Tuning a nanobody against a plasmid stabilization protein

The target is a plasmid stabilization protein from Opitutae: MPVELRLSKRFLKSLQKLSDEEHARVEDALIRLQKIWGAPHQHTGLSIRRLHSGYFECRAGLDLRIVYRISLDGLEIVLAGNHDDVRRLLRNE

The starting nanobody, numbered sequentially along its chain, is: QVQLQESGGGLVQAGGSLRLSCAVSGITVSAAIMYWYRQAPGKQRELVAIIFRRGSVMYADSAKGRFTISRDNTKNTVYLQMDNLKPEDTAVYYCNADRNGRDYWGQGTQVTVSS

The two are predicted to dock like this:
């Protein structure tokens, strides 16, 4: 069963703040997340890190991260941003 | 000046199809993330479909399997093909572009699906 990516309103808003180069990195990271779905015990090749509050993060570039949550029917993509953006998200949870 | 003009909306019976067009000037569609949103009366605006600069597409759950986003770089136009339309698809549909941190919207086109 193919994994579904749900794009949250927060994620869509965060895309609007990114450069064109960063958009390309986000696109690549989302494709990779879909490809490795189905092997949750093996989060290889994406520098996946568990955050508090039920979030996960993967790298989209040197200074760019994707934050997501696992749900019953797929992945909810919550944010694309830098370290400070992720810290801000977690502080508000 | 960046302008987005939607067209192709109208009244259609349930089960029917429509193709929306978003004609873009002032920016190149392949250089932007292009979106279709919709807003039904009394509801919040919601994403329908997205096409990224490199052509990857993603859909809202309500659109998967029925709607197709595409673009024609020669005509600088983005499309939304809508098949198997349902009354709950009734909404104003908006084209939106994200380029260099700038956010551009069309005026919207009304889609009405009768039972």
């Amino acid at each position: 069963m193919p994994v579904e990516l749900r794009l949250s309103k927060r994620f869509l808003k965060s895309l609007q703040k990114l450069s064109d180069e960063e958009h390309a990195r986000v696109e690549d990271a989302l494709i990779r997340l879909q490809k490795i779905w189905g092997a949750p015990h093996q989060h290889t090749g994406l520098s996946i890190r568990r955050l508090h509050s039920g979030y996960f993060e993967c790298r989209a570039g040197l200074d760019l991260r994707i934050v997501y949550r696992i749900s019953l029917d797929g992945l909810e993509i919550v944010l694309a941003g830098n370290h400070d953006d992720v810290r801000r998200l977690l502080r508000n949870e | 000046q960046v302008q987005l003009q939607e067209s192709g909306g109208g009244l259609v019976q349930a089960g029917g199809s429509l193709r929306l067009s978003c004609a873009v000037s002032g920016i190149t569609v392949s250089a932007a993330i292009m979106y279709w949103y919709r807003q039904a009366p009394g509801k919040q605006r919601e994403l329908v479909a997205i096409i990224f600069r490199r052509g990857s597409v993603m859909y809202a759950d309500s659109a998967k399997g029925r709607f197709t986003i595409s673009r024609d770089n020669t005509k600088n136009t983005v499309y939304l093909q809508m098949d198997n339309l349902k009354p709950e698809d009734t909404a104003v549909y908006y084209c939106n572009a994200d380029r260099n941190g700038r956010d551009y919207w069309g005026q919207g086109t009304q889609v009405t699906v009768s039972s």

Every structure and every effect of a substitution described here is a computational prediction, not a measurement.

1. After F52D, predicted binding deteriorates. Phe52, in the binder's CDR2, rests against Glu27 on a target helix, whereas the aspartate variant cannot be placed reliably. Trading a nonpolar ring for a negative charge beside a glutamate probably costs packing and adds repulsion. We keep the starting design.

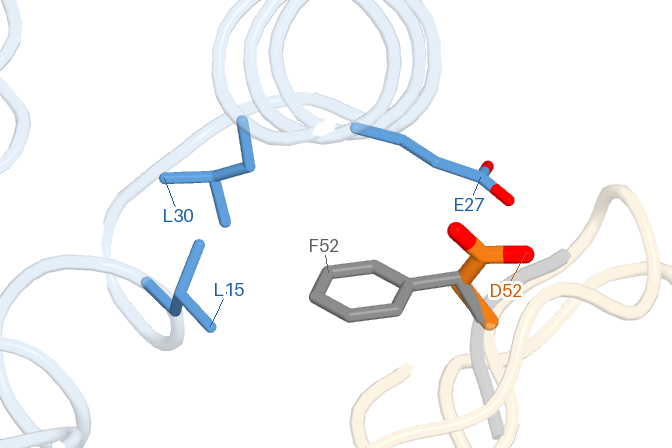
F52D is overlaid on the earlier pose near target Leu15, Glu27 and Leu30, with the old side chain gray, the new one orange and target residues blue. These views use one predicted model apiece and draw its polar contacts as dashes; the text counts only contacts that most of the models share.

2. F52M shifts predicted binding strongly for the better. Met52 still lies against target Glu27, and its flexibility may let CDR2 settle more closely: the backbones of binder Arg53 and Gly55 gain hydrogen bonds to Glu27, and binder Arg54 reaches target Ile31. Framework residues Gln44 and Lys64 lose their links to target Lys9 and Glu4, respectively. We carry F52M forward.

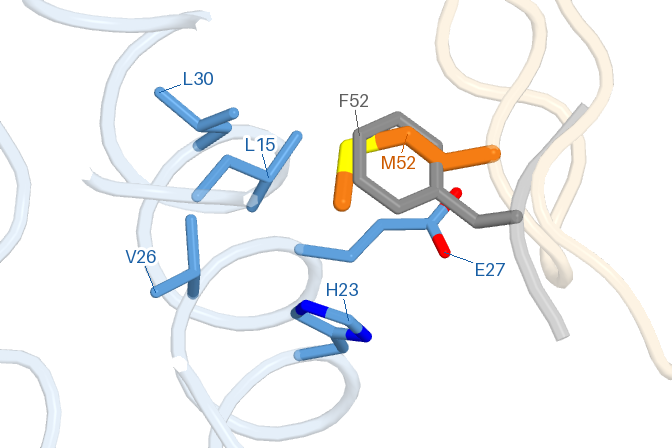
F52M is shown with target Leu15, His23, Val26, Glu27 and Leu30.

3. In the R53P/M58L/R99Y variant, predicted recognition is much poorer. Beforehand, binder Arg53 hydrogen-bonds to target Asp20 and Glu27, Met58 sits among hydrophobic target residues, and Arg99 in CDR3 grazes Asp20. Afterward, no dependable complex emerges, and this trial cannot separate the three effects.

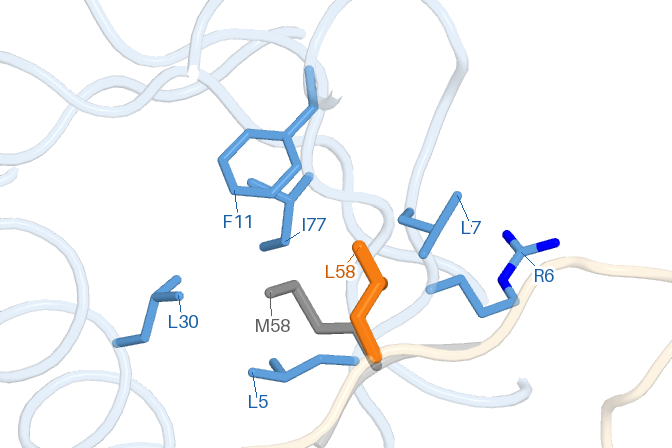
M58L is overlaid on the earlier pose among target Leu5, Leu7, Phe11, Leu30 and Ile77.

4. Our model estimates that R54K greatly diminishes binding. Arg54 in CDR2 forms a salt bridge with target Asp28, leans on Glu27 and Ile31, and hydrogen-bonds to Glu27 through its backbone. Lysine keeps the charge, yet the binder's placement becomes uncertain, suggesting that charge alone is insufficient in this version of the loop.

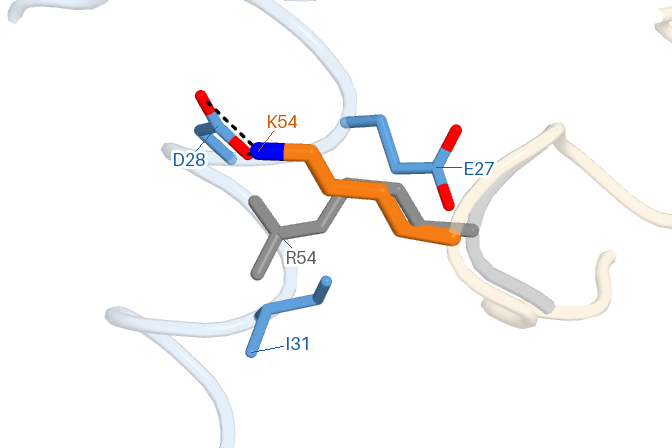
R54K appears beside target Glu27, Asp28 and Ile31.

5. In the modelled complex, the M58L variant binds far less favorably than the best design so far. Met58 in CDR2 nestles among target Leu5, Leu7, Phe11 and Leu30, where strand and helices meet. Leucine is also hydrophobic but yields no trustworthy arrangement, perhaps because its branched shape fits poorly with the present neighbors.

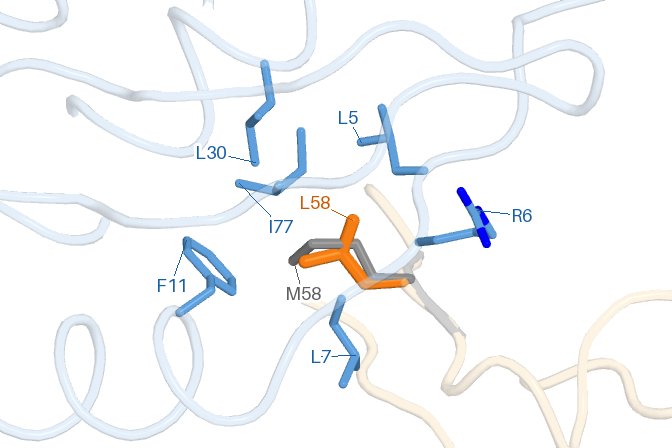
M58L is superimposed on the earlier pose near target Leu5, Leu7, Phe11 and Leu30.

6. The prediction for S56G/V57L/Y59E is a large setback. In CDR2, Ser56 hydrogen-bonds to target Glu27, Val57 brushes target Leu5, and Tyr59 pairs backbone to backbone with the target strand at Leu5 and Leu7. The variant has no convincing placement. Glycine might loosen this segment, but any of the substitutions could be responsible.

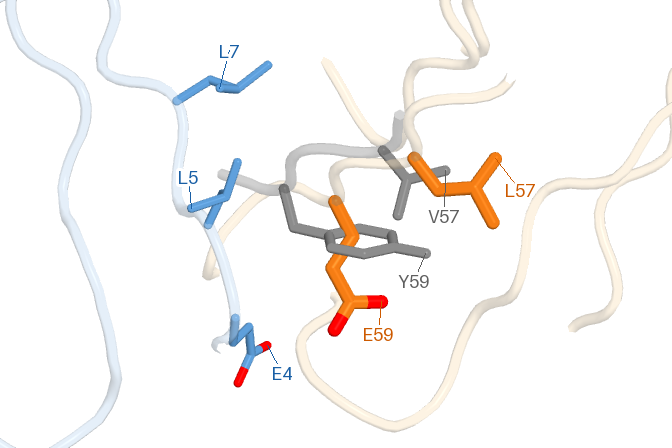
Y59E and V57L are shown with target Glu4, Leu5 and Leu7.

7. After Y35M/R54K/S56H, computed binding deteriorates sharply. Tyr35 in CDR1 normally covers target Leu12, while binder Arg54 and Ser56 hold target Glu27. The new contacts cannot be read with confidence. R54K is already damaging alone in this background, so we learn little about the other two.

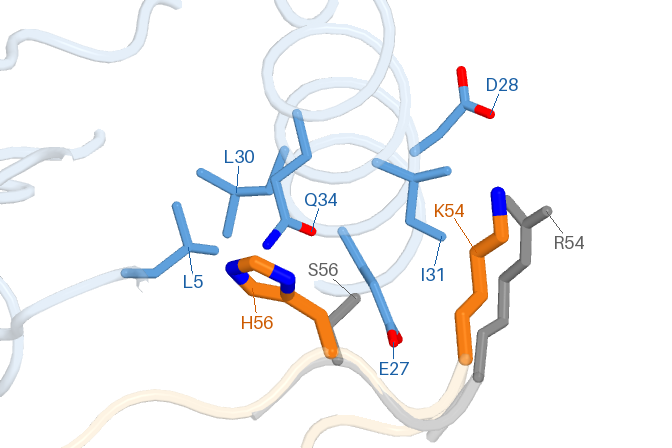
R54K and S56H are overlaid on the earlier pose near target Glu27, Asp28, Leu30 and Ile31.

8. N100R, placed in the best design so far, leaves predicted binding about where it was. This CDR3 position hydrogen-bonds to target Asp20 through its backbone with either residue, which may explain why the added charge brings no clear benefit. We keep Asn100.

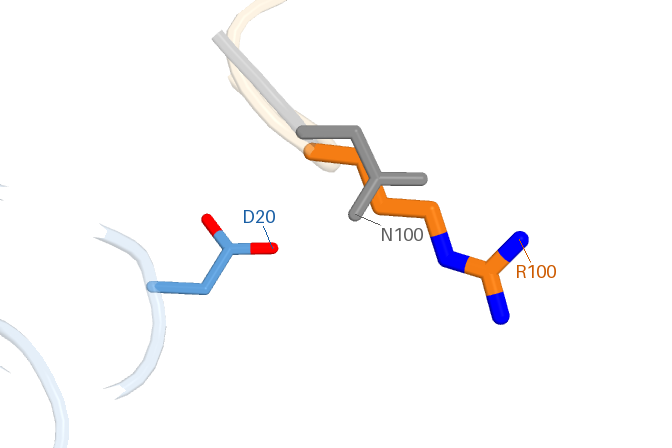
N100R appears beside target Asp20.

9. In the Y35A variant, modelled recognition is poorer. The ring of binder Tyr35 lies against Leu12 on a target helix, whereas alanine makes no lasting contact. A methyl group is probably too short to cover that hydrophobic surface, and Tyr35 stays.

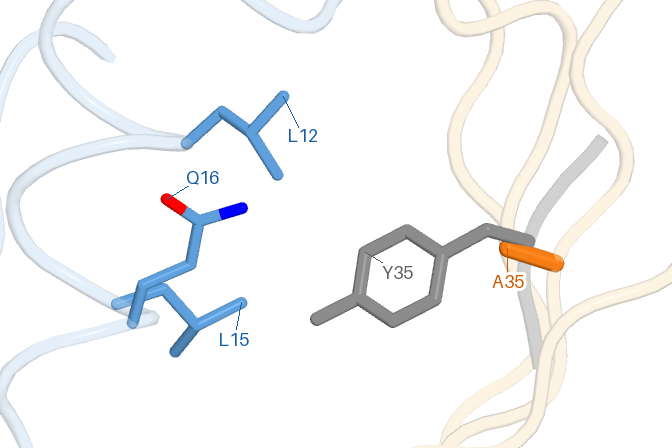
Y35A is shown with target Leu12, Leu15 and Gln16.

10. Our model estimates that Y35M/S56R/M58I severely diminishes binding. These substitutions replace the ring on target Leu12, the serine at target Glu27 and the methionine in the patch around target Leu7. No reliable complex results, and the loss cannot be assigned to one position.

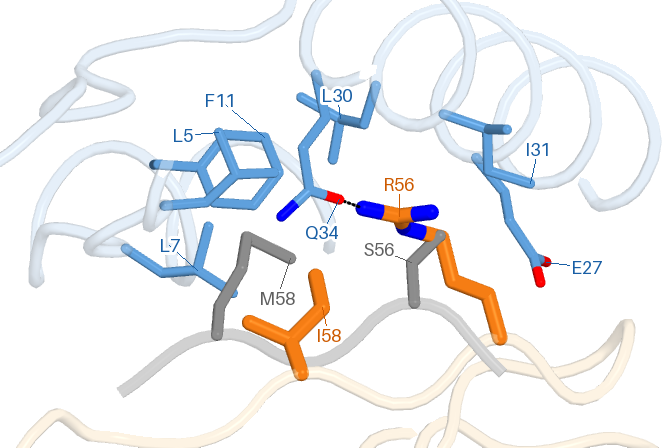
M58I and S56R appear with target Leu5, Leu7, Phe11, Glu27, Leu30 and Ile31.

11. In the modelled complex, the R53P/S56V/M58L variant binds more favorably than the best design so far. Binder Val56 gives up serine's side-chain hydrogen bond to target Glu27, keeps the backbone one, and adds packing against target Leu30 and Ile31. Binder Leu58 retains target Leu5, Leu7 and Phe11 while exchanging Leu30 for Ile77. Binder Pro53 loses arginine's hydrogen bonds and only skims Glu27, and Ile33 in CDR1 gains target Leu15. Since M58L fares badly alone and with R53P/R99Y, valine may compensate by covering Leu30, although no trial isolates it. We carry all three substitutions forward.

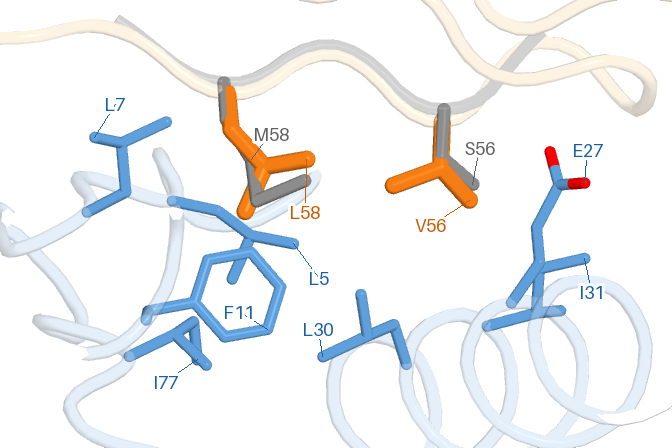
M58L and S56V are shown among target Leu5, Leu7, Phe11, Glu27, Leu30, Ile31 and Ile77.

12. The prediction for N100R in this new background is a neutral change. The backbone hydrogen bond to target Asp20 persists. Binder Ile33 loses target Leu15, while binder Asp98 no longer sits near the similarly charged Asp20, effects that might offset each other. Asn100 stays.

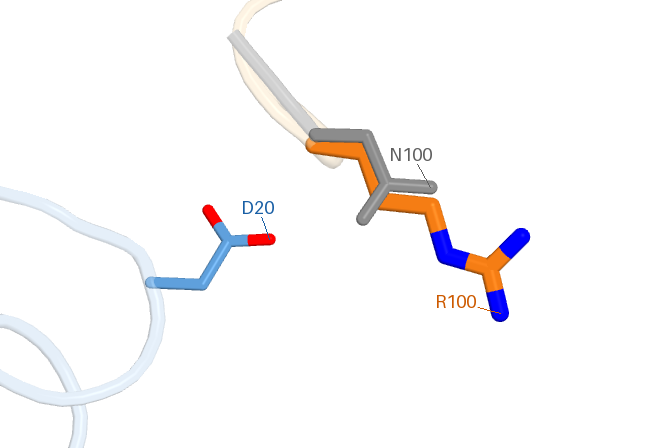
N100R is drawn next to target Asp20.

13. After R54K, predicted binding remains comparable. Lysine reproduces arginine's salt bridge to target Asp28, its backbone hydrogen bond to Glu27, and its packing against Glu27 and Ile31. The contrast with trial 4 suggests that the remodelled CDR2 is more tolerant here. We retain Arg54.

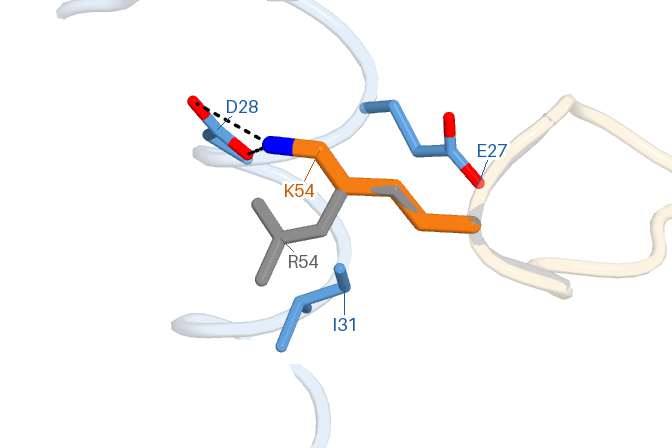
R54K is shown with target Glu27, Asp28 and Ile31.

14. V57L leaves computed binding essentially where it was. Both side chains make only glancing contact with target Leu5, so the extra carbon at this CDR2 position seems to have little to bury against. Val57 stays.

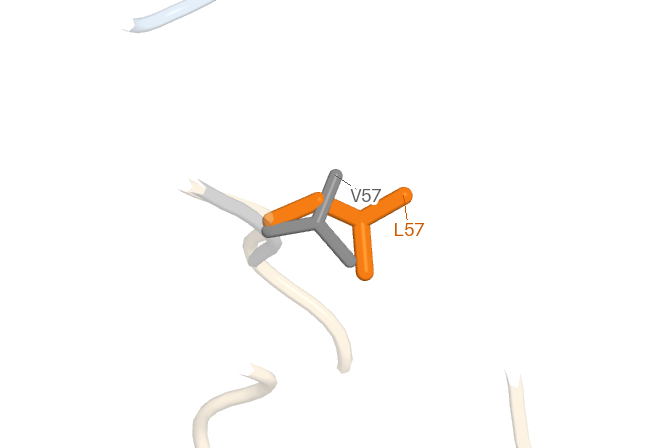
V57L is shown with no target residue close enough to draw.

15. In the I33N/M52R/P53K variant, predicted recognition is far poorer. Beforehand, binder Ile33 contacts target Leu15 and His23, while binder Met52 rests on target Glu27 and Pro53 grazes it. The variant cannot be positioned with confidence. Lost nonpolar packing may outweigh any attraction between the new positive charges and the acidic helix.

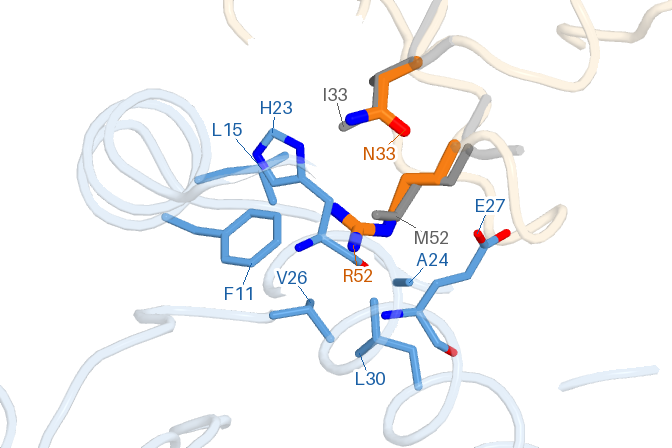
M52R and I33N are overlaid on the earlier pose near target Leu15, His23, Glu27 and Leu30.

16. Our model estimates that R54H/V56Y/D98L greatly diminishes binding, leaving the complex uncertain. Mostly neutral histidine is unlikely to preserve binder Arg54's salt bridge to target Asp28, and tyrosine may crowd valine's site beside target Leu30 and Ile31. Removing binder Asp98's charge near target Asp20 does not rescue the combination.

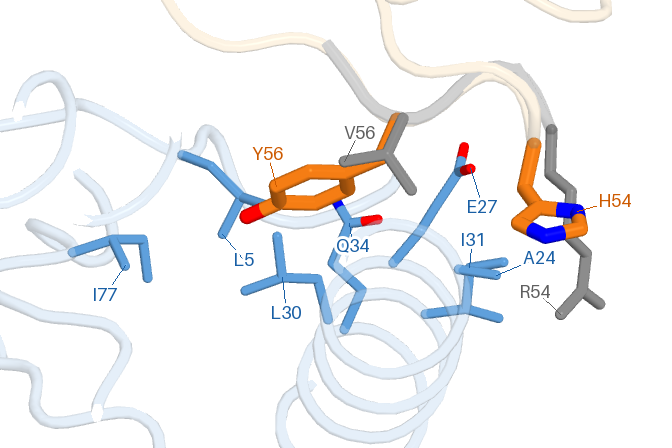
V56Y and R54H are overlaid on the earlier pose near target Glu27, Leu30, Ile31 and Gln34.

17. The R54F/D98K/R99G variant is predicted to bind far less favorably than the best design so far. Lysine at binder position 98 could in principle attract target Asp20, but the other substitutions remove the salt bridges from binder Arg54 to target Asp28 and from binder Arg99 to Asp20. Those losses may dominate, though there is no reliable structure to check.

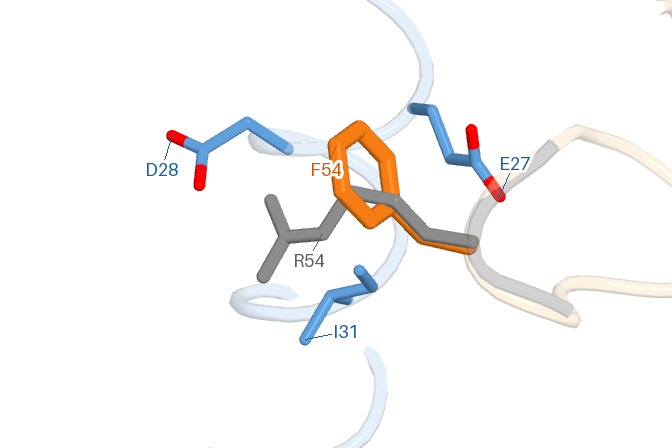
R54F is overlaid on the earlier pose beside target Glu27, Asp28 and Ile31.

18. The prediction for V29A is a neutral change. Neither residue at this CDR1 position makes sustained contact with the target, which probably explains the indifference. Val29 stays.

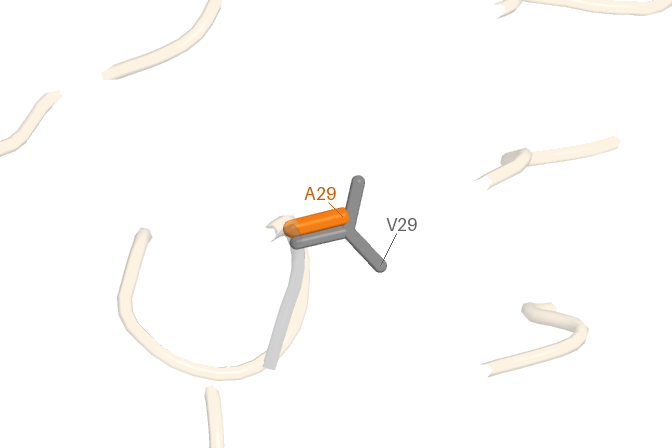
V29A is shown with no target residue near enough to include.

The best design overall comes from trial 11 and carries F52M/R53P/S56V/M58L. Its interface is confidently modelled, and its predicted binding is far better than at the start: QVQLQESGGGLVQAGGSLRLSCAVSGITVSAAIMYWYRQAPGKQRELVAIIMPRGVVLYADSAKGRFTISRDNTKNTVYLQMDNLKPEDTAVYYCNADRNGRDYWGQGTQVTVSS

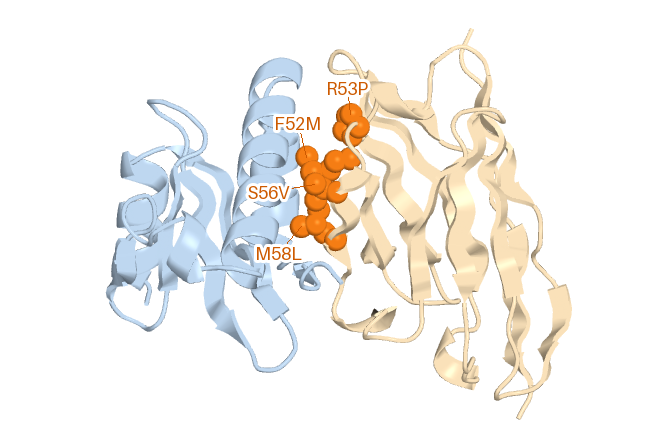
The whole final complex shows the target in pale blue, the binder in pale orange and the side chains that differ from the start as orange spheres.

So what does this target want? The predictions favor a CDR2 that spans its strand and its acidic helix. The backbone of binder Tyr59 pairs with target Leu5 and Leu7, while the backbone of binder residues 54 to 56 holds target Glu27. Around these anchors, they favor flexible, nonpolar methionine at 52, a long positive side chain at 54 facing target Asp28, and hydrophobic Val56 and Leu58, introduced together with Pro53, over the patch running from target Leu5 and Leu7 to Leu30 and Ile31.

Outside CDR2, the favored binder keeps aromatic Tyr35 on target Leu12, nonpolar Ile33 on target Leu15 and His23, and positive Arg99 at target Asp20, although only Tyr35 is tested alone. Binder positions 29, 57 and 100 are indifferent to the substitutions tried.

The predictions argue against an acid at 52, a truncated side chain at 35, and combinations that strip salt bridges or make nonpolar contacts polar. They also caution against judging a substitution apart from its neighbors: even conservative ones such as M58L and R54K fare very differently as the surrounding loop changes.